# Mutations in a minibinder against a MoaD/ThiS family protein

The target is a MoaD/ThiS family protein from Desulfosediminicola.

Target sequence: MSSSIVDRKLHKSHMTITISVKLFASLAVYKPYATDKPTCDIVMQEDATIEQLVLQLGMPVDKVRTISLNEKIVKSDAVLTNGDVLILFPAIAGG

Starting binder sequence: SAEEYYERLKRLFGDSPEGDRAARRFWRRLIERAAAAEARAGSPSDEEFERILHRPFEKIYREARAYARRRRRRRRQ

In silico complex, binder last:
Amino acid sequence: MSSSIVDRKLHKSHMTITISVKLFASLAVYKPYATDKPTCDIVMQEDATIEQLVLQLGMPVDKVRTISLNEKIVKSDAVLTNGDVLILFPAIAGG
Amino acid sequence: SAEEYYERLKRLFGDSPEGDRAARRFWRRLIERAAAAEARAGSPSDEEFERILHRPFEKIYREARAYARRRRRRRRQ
């Protein structure tokens, strides 16, 4: 019982990654904490996707139009790696 | 949109490793200008954000075109 719990805790601590994220325009309301820096740091599980990060922030996926990961445009199913730089641009609603 | 400018940079520089590096360099500059424009506007709406990016993005693209022309000339030696 207790060894299983300890094993899962140690496994999780080695399985987290940190992503540097910039949220432009209306997306800034989803920042998880207040900061003066242009980016915020977001902790995810190893092998998390951008879509999972967006959902973790409470952001509807349809609010994001353009995704830049490490200076390259990608889709939301791209897998994140520790130290990645992620830039999210908002979608403009019609009408 | 930002994506349209990214695609313009990719078309301009091509798919070679050197072209990819150049496109990413100018894309980084577009991101920096977007952040600066946002800071000046003070929490713009999405429509305002799109509008204020047009002029600085066109400027960076013109610079990218000039850079691409200079590299092409050097390769003709």

All structures and binding changes described here are computational predictions, and none has been confirmed by measurement.

## Contacts with target Phe24, Ser26 and Glu71 to Ile73

Design 1, Y6L+A34L+A35M+D46V, greatly weakens predicted affinity relative to the template, the best design so far and initially the starting binder. Binder Asp46 in helix 3 hydrogen-bonds to the backbone and side chain of target Ser26, whereas valine offers only packing against target Pro90 and Ile92. Binder position 6 leaves target Lys72 and Ile73 for Thr66, and binder Arg24 loses its hydrogen bond to target Asn70. These losses may outweigh the added reach of binder Leu34 and Met35 to target Phe89 and Pro38, respectively. The template is kept.

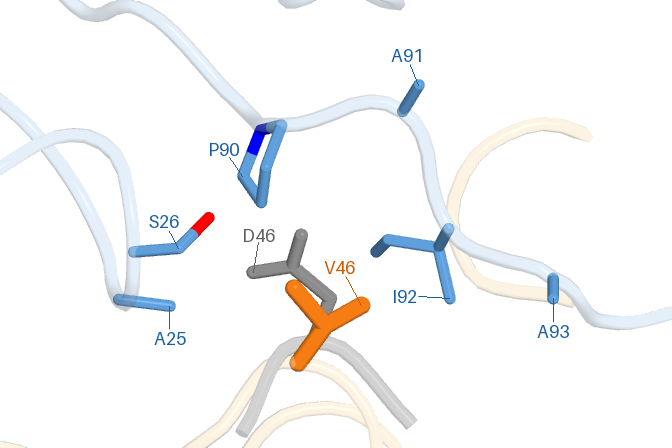
D46V near target Ser26, Pro90 and Ile92, with the old side chain gray, the new one orange and target residues blue. Dashes in these pictures mark polar contacts in a single prediction; a bond that most other predictions lack is treated as absent in the text.

Modelling places design 2, A2L+R28E+I31M+P44I, far below the template. In helix 2 of the template, Arg28 forms a salt bridge with target Glu71, and Ile31 rests on target Ile87 and Phe89. A glutamate facing Glu71 could turn attraction into repulsion, but the variant yields no reliable complex in which to check this.

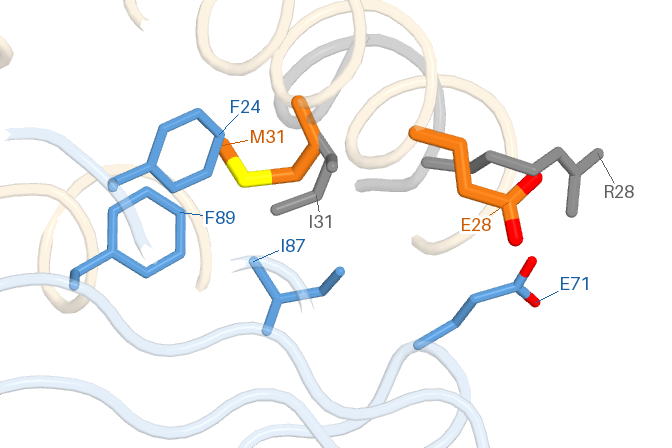
I31M and R28E, overlaid on the template pose, near target Glu71, Ile87 and Phe89.

Against the target, design 3, the Y6W+S43N form, is predicted to perform worse than the template. Binder Tyr6 in helix 1 touches target Lys72 and Ile73, while tryptophan here keeps only Ile73. Binder loop position 43 has no stable target contact in either form, and the effects of the two mutations cannot be separated.

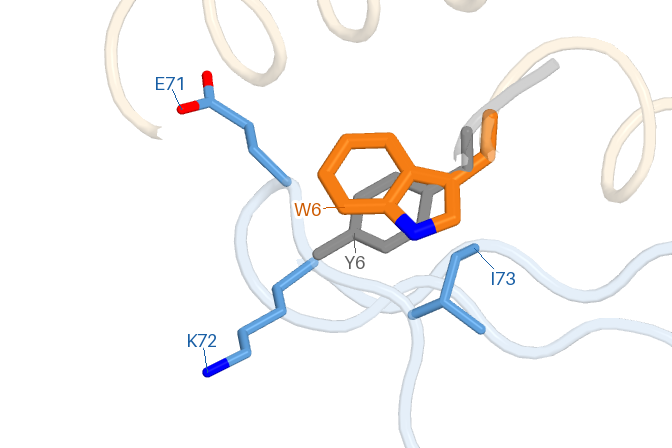
Y6W beside target Glu71, Lys72 and Ile73.

Compared with the template, design 4, A35G+E38R, is expected to lose heavily on binding. In helix 2, binder Ala35 and Glu38 both touch target Phe24, and Glu38 also pairs with target Lys22 and hydrogen-bonds to the backbone of target Ala25. The variant's placement is uncertain, but arginine plausibly disrupts both polar interactions, and glycine may loosen the helix.

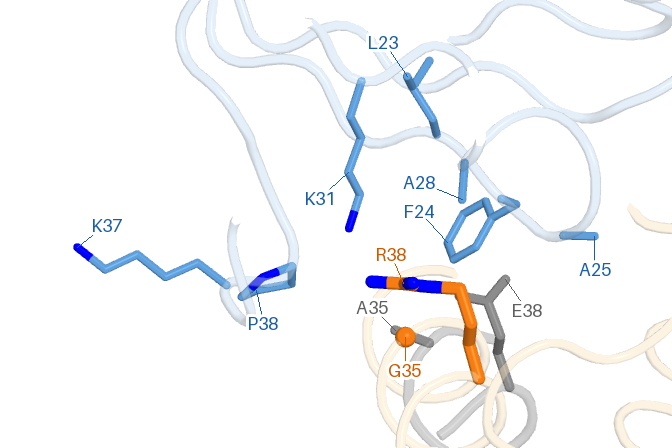
E38R and A35G near target Phe24, Ala25 and Pro38.

Design 5 modifies the binder through A2R+D46M, and its computed affinity falls sharply. No dependable binding mode emerges. Methionine cannot reproduce the hydrogen bonds of binder Asp46 to target Ser26, and arginine puts bulk and charge where binder Ala2 meets target Phe89, so either mutation could be responsible.

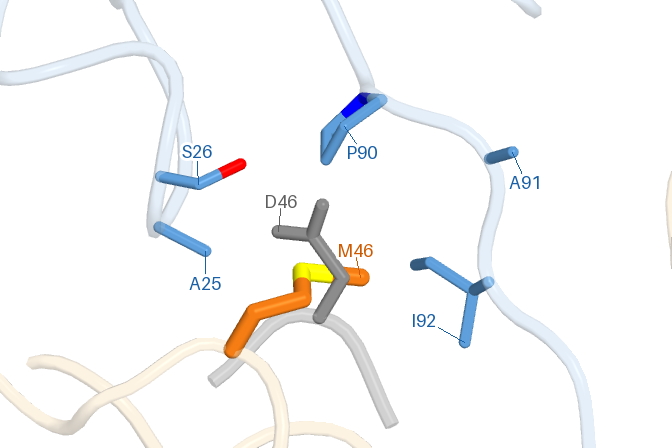
D46M near target Ser26, Pro90 and Ile92.

Design 6, Y6W+R8M+R62A+R76P, weakens predicted affinity. Binder Trp6 retains both target Lys72 and Ile73, binder Ala2 gains target Thr66, and the other mutated positions make no persistent target contact. The contacts do not explain the decline, although proline may disturb the end of helix 3.

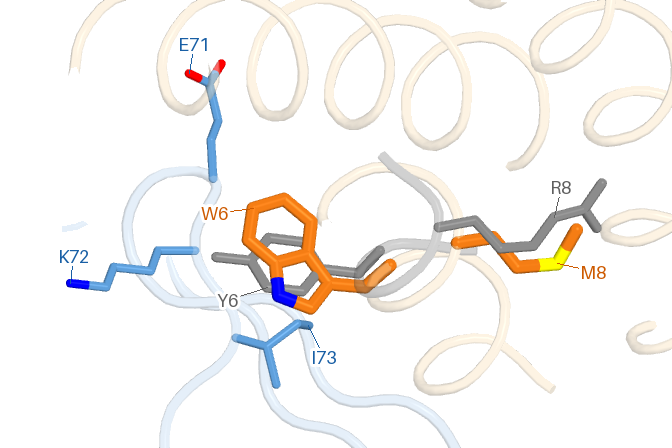
Y6W and R8M, shown with target Glu71, Lys72 and Ile73.

## Packing around target Phe24, Ile73 and Phe89

The calculation puts design 7, L12A+W27F+I31T+Y67E, far below the template. Binder Trp27 in helix 2 hydrogen-bonds to target Ser68 and lies against Ser68, Glu71, Ile73 and Phe89. Phenylalanine lacks the indole NH and touches target Thr66, Ser68 and Ile73. Binder Thr31 only grazes the hydrophobic surface that isoleucine covered, while positions 12 and 67 remain outside the interface. The binder shifts, and its Arg24 and Arg28 lose contacts with target Asn70 and Glu71, which suggests that Trp27, Ile31 or both help set its orientation.

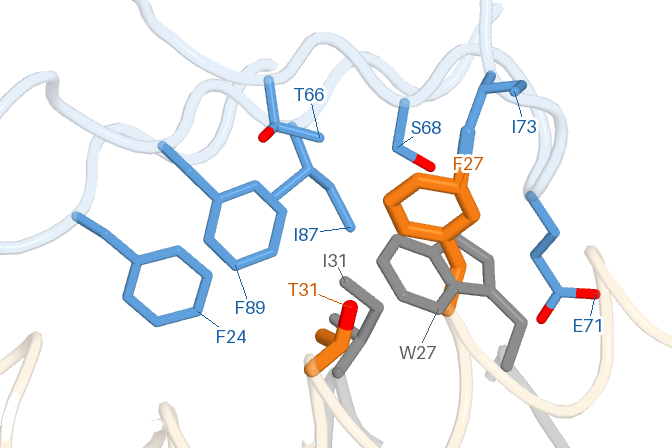
W27F and I31T among target Ser68, Ile73, Ile87 and Phe89.

Design 8, the A34Y+P44I form, is modelled as binding less well than the template. Binder Tyr34 keeps the alanine's contact with target Phe24 and adds Phe89. In the binder loop, Pro44 brushes target Ala25 and Ser26, but isoleucine makes no lasting contact. Crowding by tyrosine or loss of proline's rigidity may offset the extra packing.

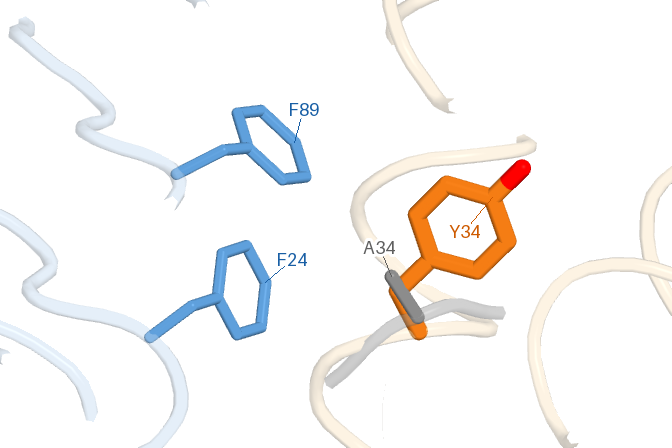
A34Y beside target Phe24 and Phe89.

Against the template, design 9, A2S+E38W, is predicted to lose by a wide margin. Its bound geometry is unresolved. Tryptophan cannot replace the salt bridge from binder Glu38 to target Lys22, and serine adds polarity beside target Phe89. As in design 4, the loss is consistent with a need for a carboxylate at binder position 38, though neither design isolates it.

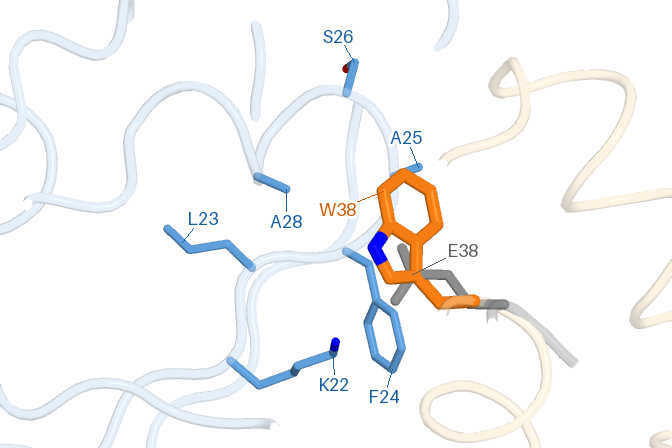
E38W, overlaid on the template pose, near target Lys22, Phe24 and Ala25.

With Y6N+A34V in design 10, the binder's modelled affinity drops steeply. Binder Asn6 touches target Ile73 but no longer Lys72, and binder Val34 touches target Phe24 as alanine did. Elsewhere, binder Ala2 leaves target Phe89, and the hydrogen bonds to target Ser68 and Asn70 disappear. Both new residues are relatively poor helix formers, which may contribute to this wider disturbance. The starting binder remains the template.

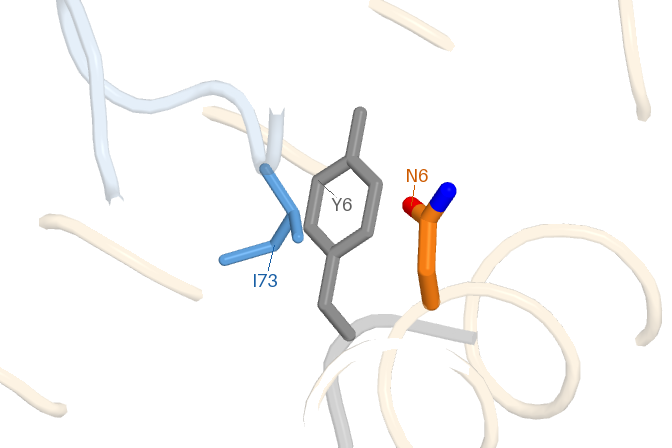
Y6N beside target Ile73, with the old binder overlaid on the new pose.

## The interface periphery and helix 1

Design 11, F13L+D20E+A23G+R62A, improves predicted affinity. The mutations span all three helices, and none of these positions steadily contacts the target before or after. Binder Ile31, however, now reaches target Phe24. A small adjustment in helix packing could account for this, but no single mutation can be credited. All four are carried forward in the new template.

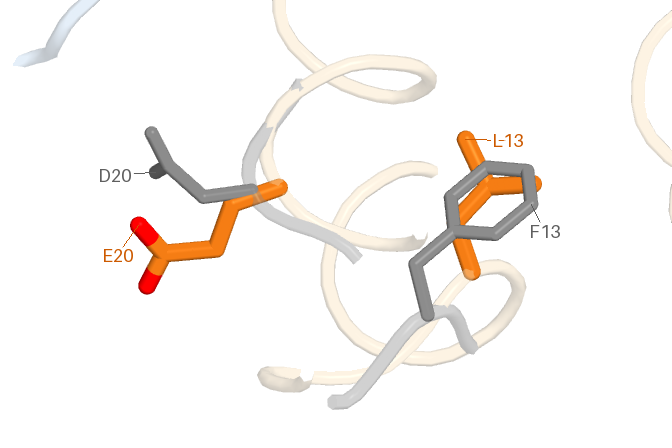
D20E and F13L, with no target residue close enough to be drawn.

Prediction ranks design 12, A2M+Y6V, far below this template. Binder Met2 touches target Thr66 and Phe89, just as the template's alanine does, while binder Val6 keeps target Ile73 and loses Lys72. Binder Glu3 gains a salt bridge to target Arg65, but binder Ile31 separates from target Phe24. The new charge pair apparently does not compensate for the lost packing.

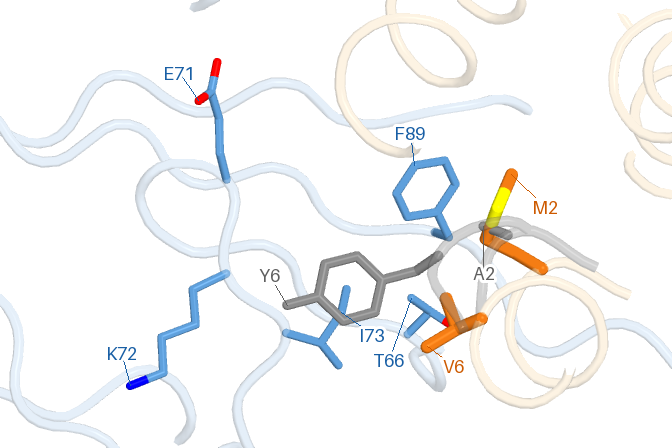
A2M and Y6V near target Thr66, Lys72, Ile73 and Phe89.

Design 13, the Y6K+F49Y form, is expected to perform much worse than the template. It cannot be placed on the target with confidence. Binder Phe49 in helix 3 ordinarily sits against target Phe24, Ala25 and Phe89, a nonpolar site where an added hydroxyl may be costly. Lysine at binder position 6 also replaces an aromatic ring with a positive charge near target Lys72.

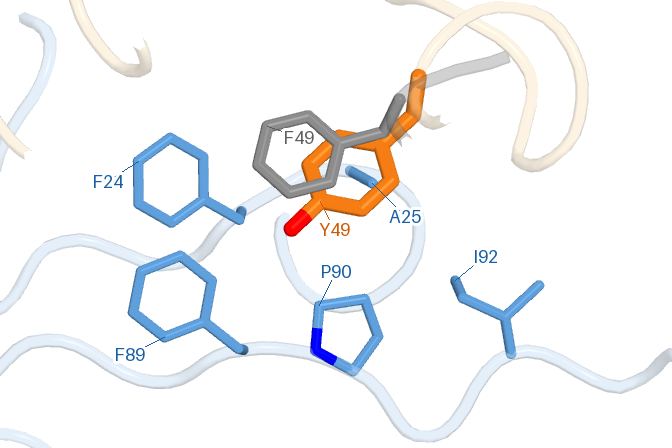
F49Y among target Phe24, Ala25, Phe89 and Pro90.

## Helices 2 and 3 at the polar edges

Relative to the template, design 14, R24Q+A34D+D46W+E50F, loses badly on computed binding. No reliable complex is obtained, so only the template's contacts offer clues. The mutations remove the charge with which binder Arg24 pairs with target Glu71, along with the Asp46 carboxylate that engages target Ser26. They also put an acid beside target Phe24 and replace binder Glu50, which leans on target Ile92.

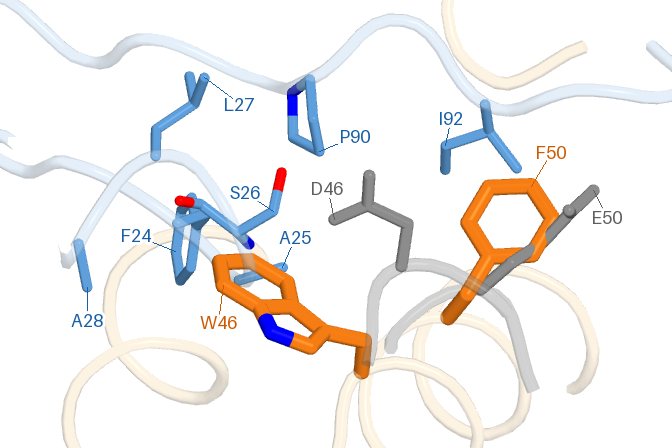
D46W and E50F, overlaid on the template pose, near target Ser26, Pro90 and Ile92.

Design 15 alters the binder through R24I+A34M+D46M+F49E, and predicted affinity falls greatly. The bound arrangement is again uncertain. Hydrophobic side chains replace the binder's polar partners for target Asn70, Glu71 and Ser26, while glutamate replaces the ring that meets target Phe24 and Phe89. Either mismatch could contribute, as could the bulk of binder Met34.

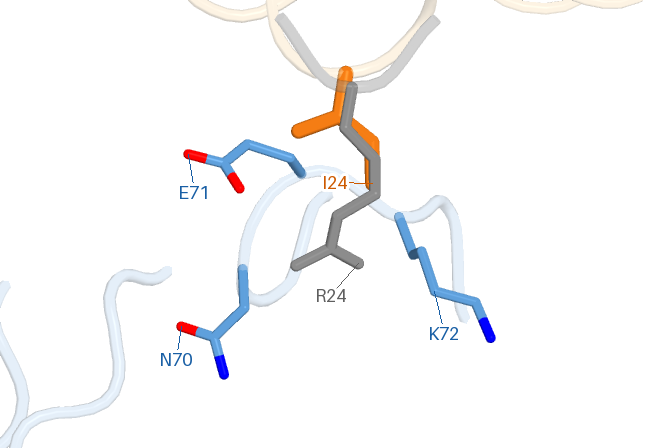
R24I, overlaid on the template pose, near target Asn70, Glu71 and Lys72.

## Aromatic contacts with target Ile73 and Phe89

Design 16, Y6F+A35L+P44L+F49M, strongly reduces modelled affinity. Binder Phe6 keeps target Ile73 but loses Lys72, and binder Met49 keeps target Phe24 and Ala25 but loses Phe89. Binder Leu35 reaches target Lys22 as well as Phe24, while Leu44, like proline, hardly meets the target. Binder Trp27 also loses its packing against target Ser68. The added contacts seem insufficient to replace those lost, and the template stands.

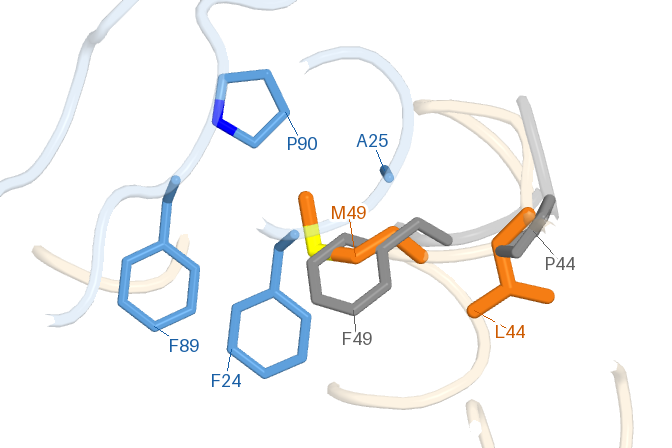
F49M and P44L near target Phe24, Ala25, Phe89 and Pro90.

Modelling places design 17, Y6W+P56L, above the template. Binder Trp6 preserves the tyrosine's contacts with target Lys72 and Ile73. Binder position 56 has no stable target contact before or after, but Leu53, about a turn away, now meets target Phe89. Removing a proline may let helix 3 form more regularly and settle against the target. Y6W also appears in the unsuccessful designs 3 and 6, which points toward P56L, although the differing backgrounds prevent a firm assignment. Both mutations are retained.

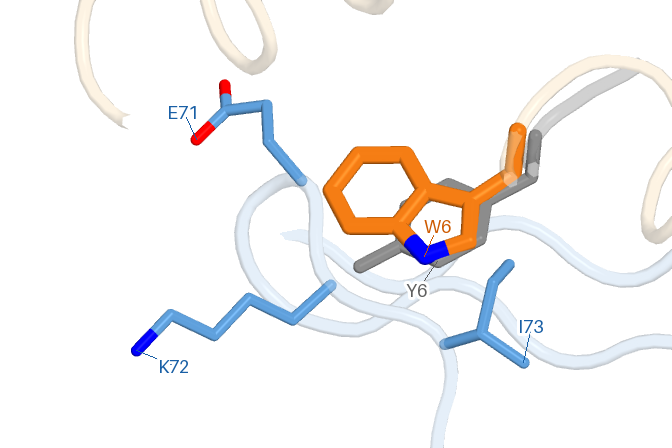
Y6W next to target Glu71, Lys72 and Ile73.

## The interface as a whole

Design 17 is the best overall and is predicted to bind far better than the starting binder. It carries Y6W+F13L+D20E+A23G+P56L+R62A.

Final binder sequence: SAEEYWERLKRLLGDSPEGERAGRRFWRRLIERAAAAEARAGSPSDEEFERILHRLFEKIYAEARAYARRRRRRRRQ

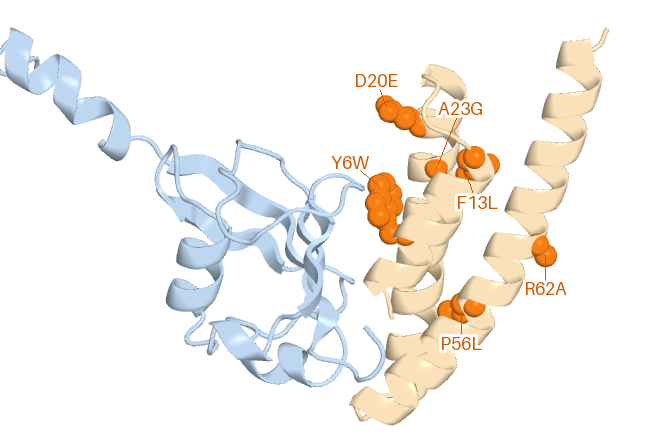
The final complex, with the target pale blue, the binder pale orange and side chains that differ from the start as orange spheres.

The predictions favor a binder that covers target Phe24, Ile87 and Phe89 with nonpolar side chains. Here these are binder Ile31, Phe49 and Leu53, flanked by small alanines at positions 2, 34 and 35. Binder Trp27 combines broad packing with a hydrogen bond to target Ser68, and tyrosine or tryptophan at binder position 6 can span target Lys72 and Ile73.

Around this core, the favored designs keep matched polar partners: binder Glu38 for target Lys22 and the Ala25 backbone, binder Asp46 for target Ser26, and binder Arg24 and Arg28 beside target Glu71. Binder Glu50 adds packing against target Ile92.

Because every design combines mutations, these preferences are inferences. The predictions argue against reversing interface charges, replacing hydrogen-bonding residues with hydrophobic ones, adding polarity to the core, shrinking the aromatic residues or enlarging the flanking alanines. Both predicted gains preserve the interface chemistry and include mutations outside the contact surface, accompanied by new packing of an existing binder residue against target Phe24 or Phe89.